The target is a bacterial acyl carrier protein, from the family of small proteins that carry growing acyl chains between enzymes. The site is a largely helical surface where hydrophobic side chains lie among acidic ones.

Target sequence: MTVTANETFAADAVAAHLKQFIVDALFIDMEPAEITDDMLLGTDVGVDSLGFAELLAHLEDEYGISVTDGEFVPDNFATVGRIVALVGRKLAG

Starting binder, a 115-residue nanobody: EVQLVESGGGLVQAGESLRLSCAASGSISRFFFMGWYRQPPGKQREGVAAINSKDRAFYAESVKGRFAISKANAKNTVYLQMNSLRPEDTAVYYCKVMGMGAFYWGQGTQVTVSS

Here is the predicted structure of the unmutated complex.
Amino acid sequence: MTVTANETFAADAVAAHLKQFIVDALFIDMEPAEITDDMLLGTDVGVDSLGFAELLAHLEDEYGISVTDGEFVPDNFATVGRIVALVGRKLAG
Amino acid sequence: EVQLVESGGGLVQAGESLRLSCAASGSISRFFFMGWYRQPPGKQREGVAAINSKDRAFYAESVKGRFAISKANAKNTVYLQMNSLRPEDTAVYYCKVMGMGAFYWGQGTQVTVSS
């Protein structure tokens, strides 16, 4: 996805929100700022399968989107950056 | 306000089973996520099992095949069936639900598994 300055700003806001959620709701022992957009949420951050389930549920509620089983895959959920891209695609659709 | 009350904990021997219940004061069908977390002695709280509004269940690797989560919307209750319990399953177990822009936690129920 090619982003503009406004899309980059909105993407940054979604990313910051997700990092805060991950720390707060999933009990990750990190500051939100320590989570970069390209860190692997499973191995680098420590989000487990239950944490991904909670994150999926949060995205659907917060953004009013529906993530299919085909979309709930590592290619889309491995990093904060990939989740932000998925959210953007779902909101555009 | 939503309140969650866990029950069904206790002291059991390794290999035995327990069934935890979490009764909600509001309609459980309004929540998009219902789950169980546990806090072992001296450790951080960790996820155990969850069920979403589409009835899709998720489990921590350490409990797969032994624990089963379910819900009964008419009873506003989520359940955790815990089979083949081990001493390392000893913890305070907490119910958590998410919906309507908020998280809600129960107060916890103690599960102790002796060898």
């Amino acid at each position: 996805m090619t982003v503009t300055a406004n899309e980059t700003f909105a993407a940054d806001a979604v990313a910051a929100h997700l990092k805060q959620f991950i720390v707060d709701a999933l009990f990750i022992d990190m500051e939100p700022a320590e989570i970069t957009d390209d860190m692997l949420l499973g191995t680098d951050v420590g989000v487990d399968s239950l944490g991904f389930a909670e994150l999926l549920a949060h995205l659907e509620d917060e953004y009013g989107i529906s993530v299919t089983d085909g979309e709930f895959v590592p290619d889309n959920f491995a990093t904060v950056g990939r989740i932000v891209a998925l959210v953007g695609r779902k909101l555009a659709g | 306000e939503v309140q969650l009350v866990e029950s069904g904990g206790g002291l059991v021997q390794a290999g035995e089973s327990l069934r935890l219940s979490c009764a909600a004061s509001g309609s459980i069908s309004r929540f998009f996520f219902m789950g169980w977390y546990r806090q072992p002695p001296g450790k951080q709280r960790e996820g155990v099992a969850a069920i979403n509004s589409k009835d899709r269940a998720f489990y921590a690797e350490s409990v797969k095949g032994r624990f089963a989560i379910s819900k009964a919307n008419a009873k506003n209750t989520v359940y955790l069936q815990m089979n083949s319990l081990r001493p390392e399953d000893t913890a305070v177990y907490y119910c958590k639900v998410m919906g309507m822009g908020a998280f809600y936690w129960g107060q916890g129920t103690q599960v102790t598994v002796s060898s």

Numbering runs sequentially along each chain, without an antibody scheme. On the target, Leu50, Ala53 and Ala57 form a nonpolar strip beside Glu54, His58, Glu60 and Asp61. The site also takes in Phe21, Ala25 and the loop residues Phe27 and Asp69. All structures and binding effects here are predictions, not experimental measurements.

The first candidate carries F103Q in CDR3, replacing a ring that rests on the target's Ala25. Computed binding is essentially unchanged, and the starting design remains the baseline. Gln103 only grazes Ala25, which suggests that the original contact contributes little in this setting.

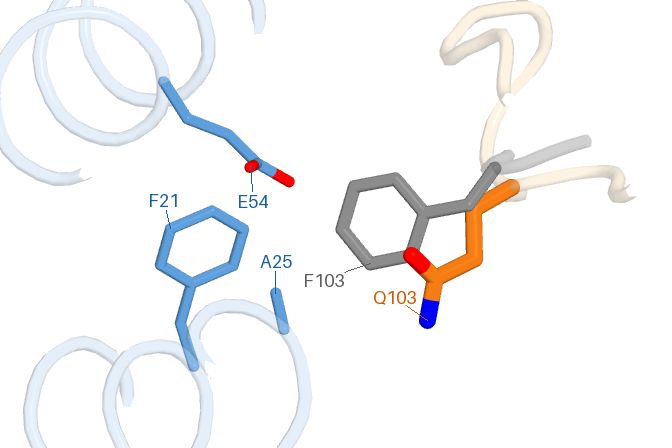
F103Q is shown with the old side chain in gray, the new one in orange, and target residues Phe21, Ala25 and Glu54 in blue. Dashes in these pictures mark polar contacts in a single prediction; only those that persist from model to model count as bonds in the text.

Next come F33N in CDR1 with G101R and F103M in CDR3. The binder's Phe33 covers target Ala53, Glu54 and Ala57, Phe103 meets Ala25, and Gly101 has no steady partner. The modelled interaction gets much weaker, and no reliable pose emerges. Losing the ring over the alanines is a plausible cause, though the mutations cannot be separated.

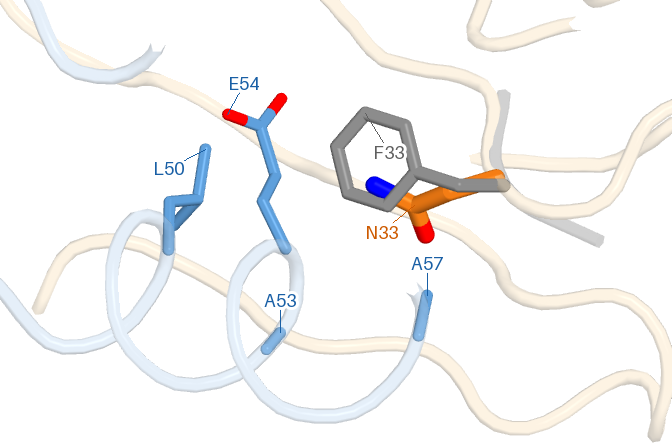
F33N is shown beside target Leu50, Ala53, Glu54 and Ala57.

Another candidate combines I28L, F32R and F33W, all in CDR1. Ile28 has no lasting contact, Phe32 lies against target Ala57, His58 and Asp61, and Phe33 sits on Ala53, Glu54 and Ala57. Computed binding goes up, and all three mutations enter the baseline. Arg32 forms salt bridges with target Glu60 and Asp61, Trp33 covers Glu54 and Ala57, and Leu28 stays uninvolved. The binder's framework Tyr37 gains contacts with Ala25, Phe27 and Glu54, while its Ala50 leaves target Leu50. Placing a positive charge beside two carboxylates probably helps, but its share is not isolated.

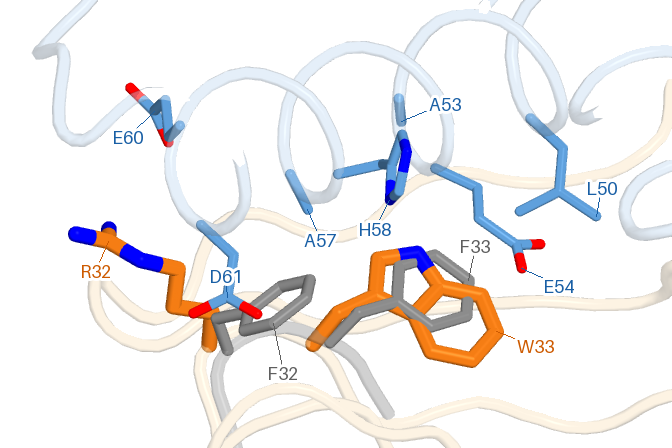
F32R and F33W face target residues including Glu54, Ala57, Glu60 and Asp61.

K96Y replaces the CDR3 lysine that forms a salt bridge with target Glu54. Computed binding goes down sharply. The complex cannot be placed with confidence, possibly because a bulky, neutral tyrosine cannot supply the charge that pairs with Glu54.

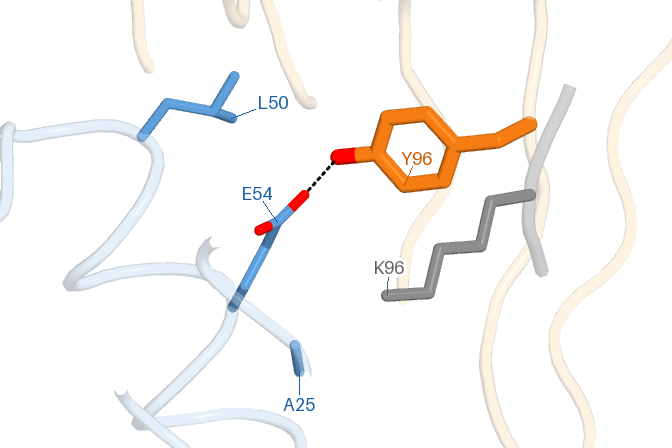
K96Y appears with target Ala25, Leu50 and Glu54.

R56L and Y59L in CDR2 accompany G101D in CDR3. The original contacts are all light: Arg56 with target Asp69, Tyr59 with Ser49 and Leu50, and Gly101 with Asp61. The modelled interaction becomes far weaker, leaving no trustworthy pose. Removing a positive charge and adding a negative one may suit this acidic surface poorly.

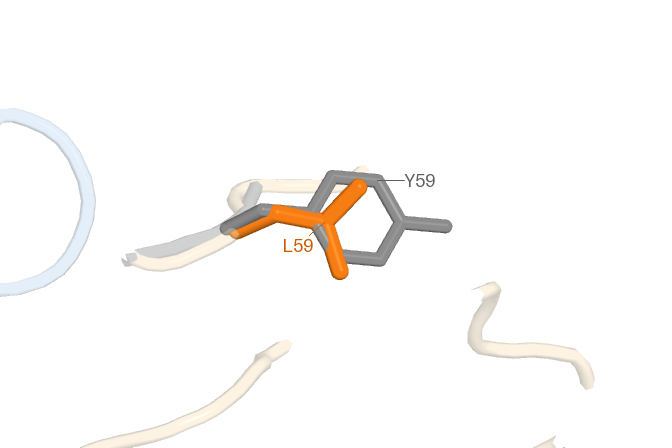
Y59L is laid onto the baseline pose, with no target residue close enough to draw.

M98L alters a CDR3 residue lying against target Ala57 and His58. The modelled interaction gets stronger, so Leu98 joins the baseline. It keeps both contacts, and the binder's Phe103 now also reaches target Glu54. Leucine is less flexible than methionine and may fill the same space at a lower cost in mobility.

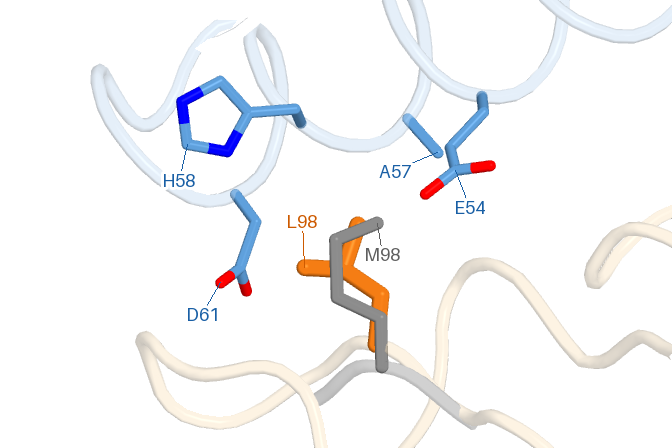
M98L is drawn among target Glu54, Ala57, His58 and Asp61.

G99Q, M100R and A102V change CDR3 together. Met100 makes a backbone hydrogen bond to target Asp61, which Gly99 and Ala102 just brush. Computed binding falls a long way. Arg100 scarcely reaches Asp61, Gln99 and Val102 have no steady partner, and the binder's Tyr37 loses its hydrogen bond to the Ala25 backbone and its packing against Glu54. A positive charge near an acid is apparently not enough by itself.

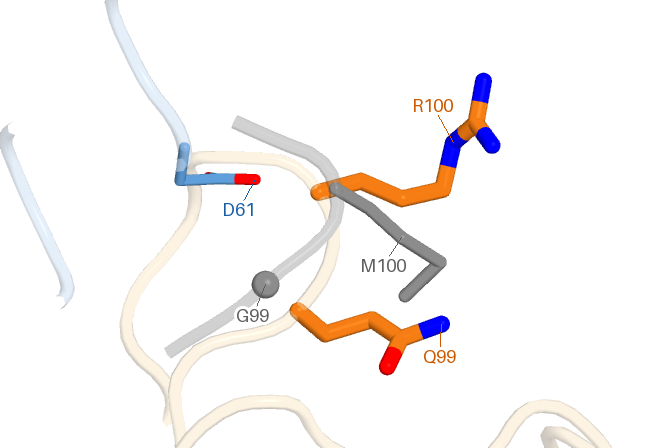
M100R and G99Q are shown near target Asp61.

The next candidate has R32W, W33F and G99Q. In the baseline, Arg32 pairs with target Glu60 and Asp61, Trp33 covers Glu54 and Ala57, and Gly99 skims Asp61. The result is a much weaker modelled interaction. The pose shifts: Trp32 finds no stable contact, Phe33 lies on Ala53, Glu54 and Ala57, and Gln99 grazes Asp61. The binder's Lys54 picks up target Glu60, but its Tyr37 leaves Phe27. The lost arginine salt bridges are a likely contributor.

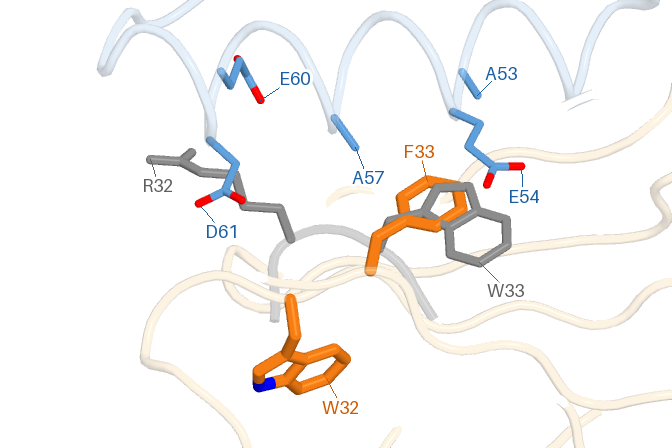
W33F and R32W appear with target Ala53, Glu54, Ala57, Glu60 and Asp61.

R32Y, G99Q and F103S replace the same arginine and glycine, along with the ring now touching target Phe21, Ala25 and Glu54. Computed binding goes down steeply. In a shifted pose, Tyr32 leans on Asp61 without a salt bridge, and neither Gln99 nor Ser103 holds a contact. Giving up charge pairing and aromatic packing together may be what lets the binder move.

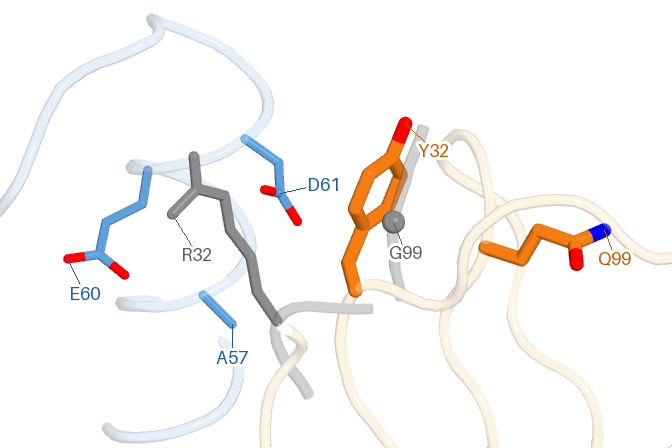
R32Y and G99Q are shown with target Ala57, Glu60 and Asp61.

G99N alone changes the glycine at the edge of target Asp61. The modelled interaction gets weaker. Asn99 makes the same marginal contact, while the binder's Leu98 comes away from His58, so the new side chain may disturb the loop without adding anything useful.

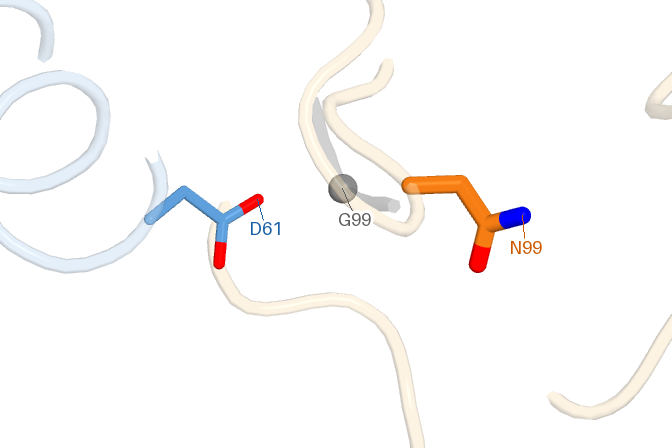
G99N is drawn beside target Asp61.

F103Y adds a hydroxyl to the CDR3 ring that contacts target Phe21, Ala25 and Glu54. Computed binding rises, making this the baseline. Tyr103 keeps only Phe21, while the binder's Trp33 extends onto Leu50 and Ala53. Its Tyr37 and Lys96 lose hydrogen bonds to the target's Ala25 backbone. Fuller coverage of the nonpolar strip may outweigh those losses.

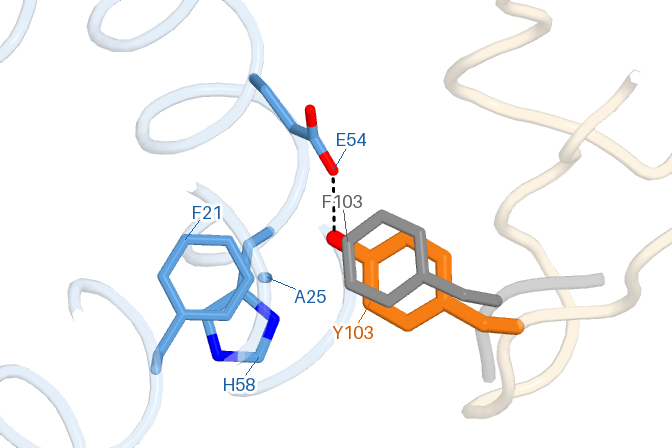
F103Y appears among target Phe21, Ala25, Glu54 and His58.

F31S removes a CDR1 ring that has no steady contact with the target. The modelled interaction weakens greatly. Ser31 has no partner either; target Asp69 switches from the binder's Arg56 to its Lys54, and Tyr37 regains the hydrogen bond to Ala25. These changes do not explain the size of the loss. Phe31 may support the shape of CDR1.

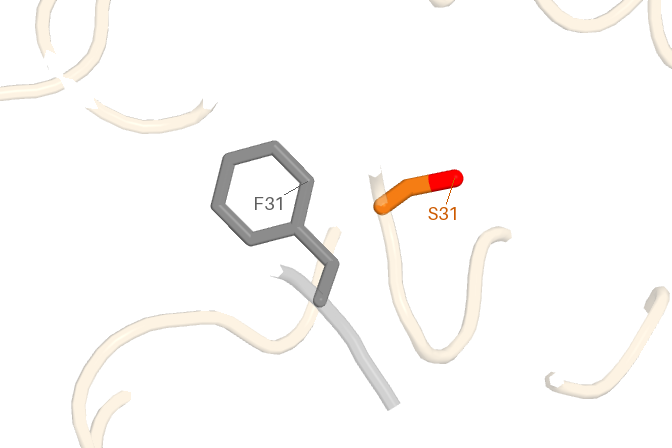
F31S is shown with no target residue near enough to draw.

M34I in CDR1 comes with G99Q and A102D in CDR3. Met34 has no regular target contact, and Gly99 and Ala102 lightly touch Asp61. Computed binding goes up, and the baseline takes all three. None of the new side chains steadily contacts the target, but the binder's Tyr103 gains a hydrogen bond to His58, and Arg32 reaches Ala57 as Leu98 leaves it. The benefit looks indirect, perhaps through loop positioning. Gln99 is evidently acceptable in this combination, although no single mutation can be credited.

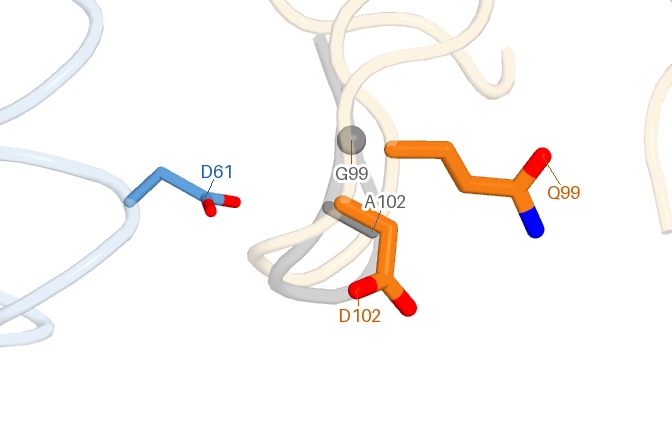
G99Q and A102D are drawn with target Asp61.

R32K, A50L and Y103F span the three CDRs. Arg32 touches target Ala57 and bridges Glu60 and Asp61, the binder's Ala50 grazes target Leu50, and Tyr103 engages Phe21 and His58. Computed binding drops heavily. The pose moves, with Lys32 keeping Glu60 and hydrogen bonding to Ser66 but losing Asp61. The binder's new Leu50 lies on target Leu50, Ala53 and Glu54, while Trp33 slides toward Leu56 and Glu60 and Phe103 disengages. The leucine may crowd Trp33 out of place, and lysine may span two acids less readily than arginine.

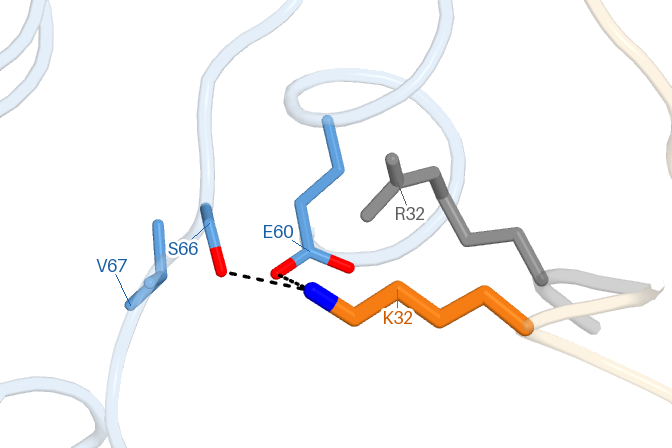
R32K is shown with target Glu60, Ser66 and Val67, with the old binder laid onto the new pose.

F58L changes the CDR2 ring resting on target Leu50 and Ala53. The modelled interaction gets much weaker, and the binder has no dependable placement. Since leucine is also hydrophobic, the ring's reach or flat shape probably matters.

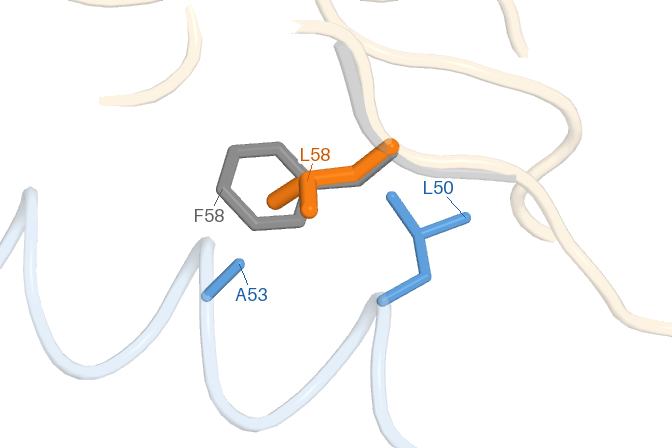
F58L is laid onto the baseline pose beside target Leu50 and Ala53.

G101L puts a side chain on the CDR3 glycine whose backbone now hydrogen bonds to target Asp61. Computed binding goes down. Leu101 keeps that bond and presses against Asp61, but the binder's Tyr103 loses its hydrogen bond to His58. Nonpolar bulk beside a carboxylate is probably a poor exchange for it.

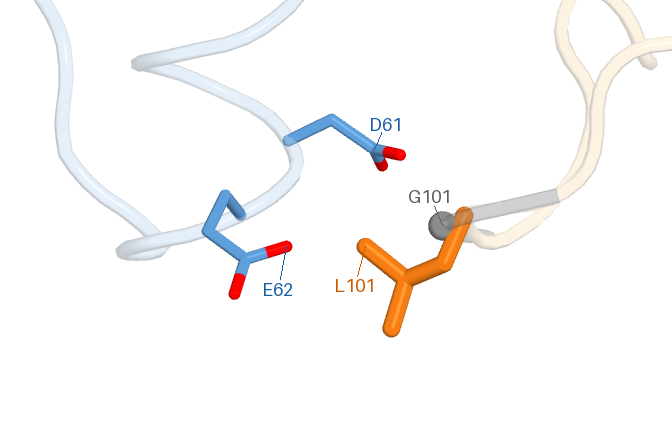
G101L appears next to target Asp61 and Glu62.

The best design is the baseline carrying I28L, F32R, F33W, M34I, M98L, G99Q, A102D and F103Y. Its modelled interaction is far stronger than that of the starting design, and its interface is predicted with confidence.

Final sequence: EVQLVESGGGLVQAGESLRLSCAASGSLSRFRWIGWYRQPPGKQREGVAAINSKDRAFYAESVKGRFAISKANAKNTVYLQMNSLRPEDTAVYYCKVLQMGDYYWGQGTQVTVSS

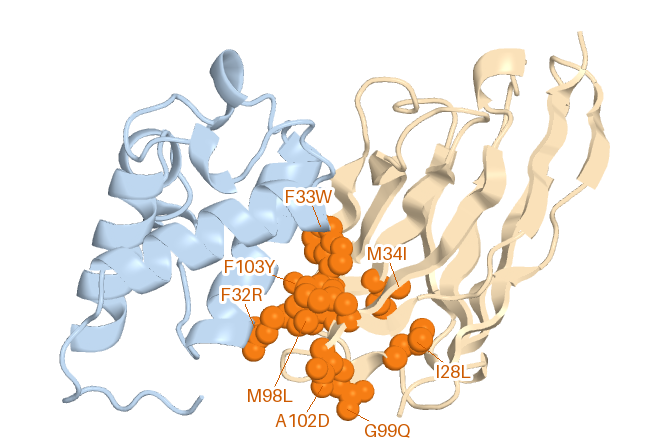
The whole final complex shows the target in pale blue and the binder in pale orange, with side chains that differ from the start as orange spheres.

Against this target, the predictions favor aromatic rings on the nonpolar patches and well-placed positive charges at the acids. The binder's Trp33 and Phe58 together cover the strip of Leu50, Ala53 and Ala57. Its Arg32 pairs with target Glu60 and Asp61, Lys96 with Glu54, and Arg56 with Asp69. Framework Tyr37, Arg45 and Trp105 gather around target Phe27, with Tyr37 also hydrogen bonding to Glu54. In CDR3, the preferred residues are leucine at 98, glycine at 101 with its backbone bonded to target Asp61, and tyrosine at 103 to reach Phe21 and His58.

Single mutations argue against replacing the binder's Lys96 with a neutral ring, trimming Phe58 or the noncontacting Phe31, and introducing Asn99 or Leu101. With less certainty, because the evidence comes from combinations, the predictions also disfavor replacing Arg32, putting a small polar residue at 33, or adding bulk at binder position 50.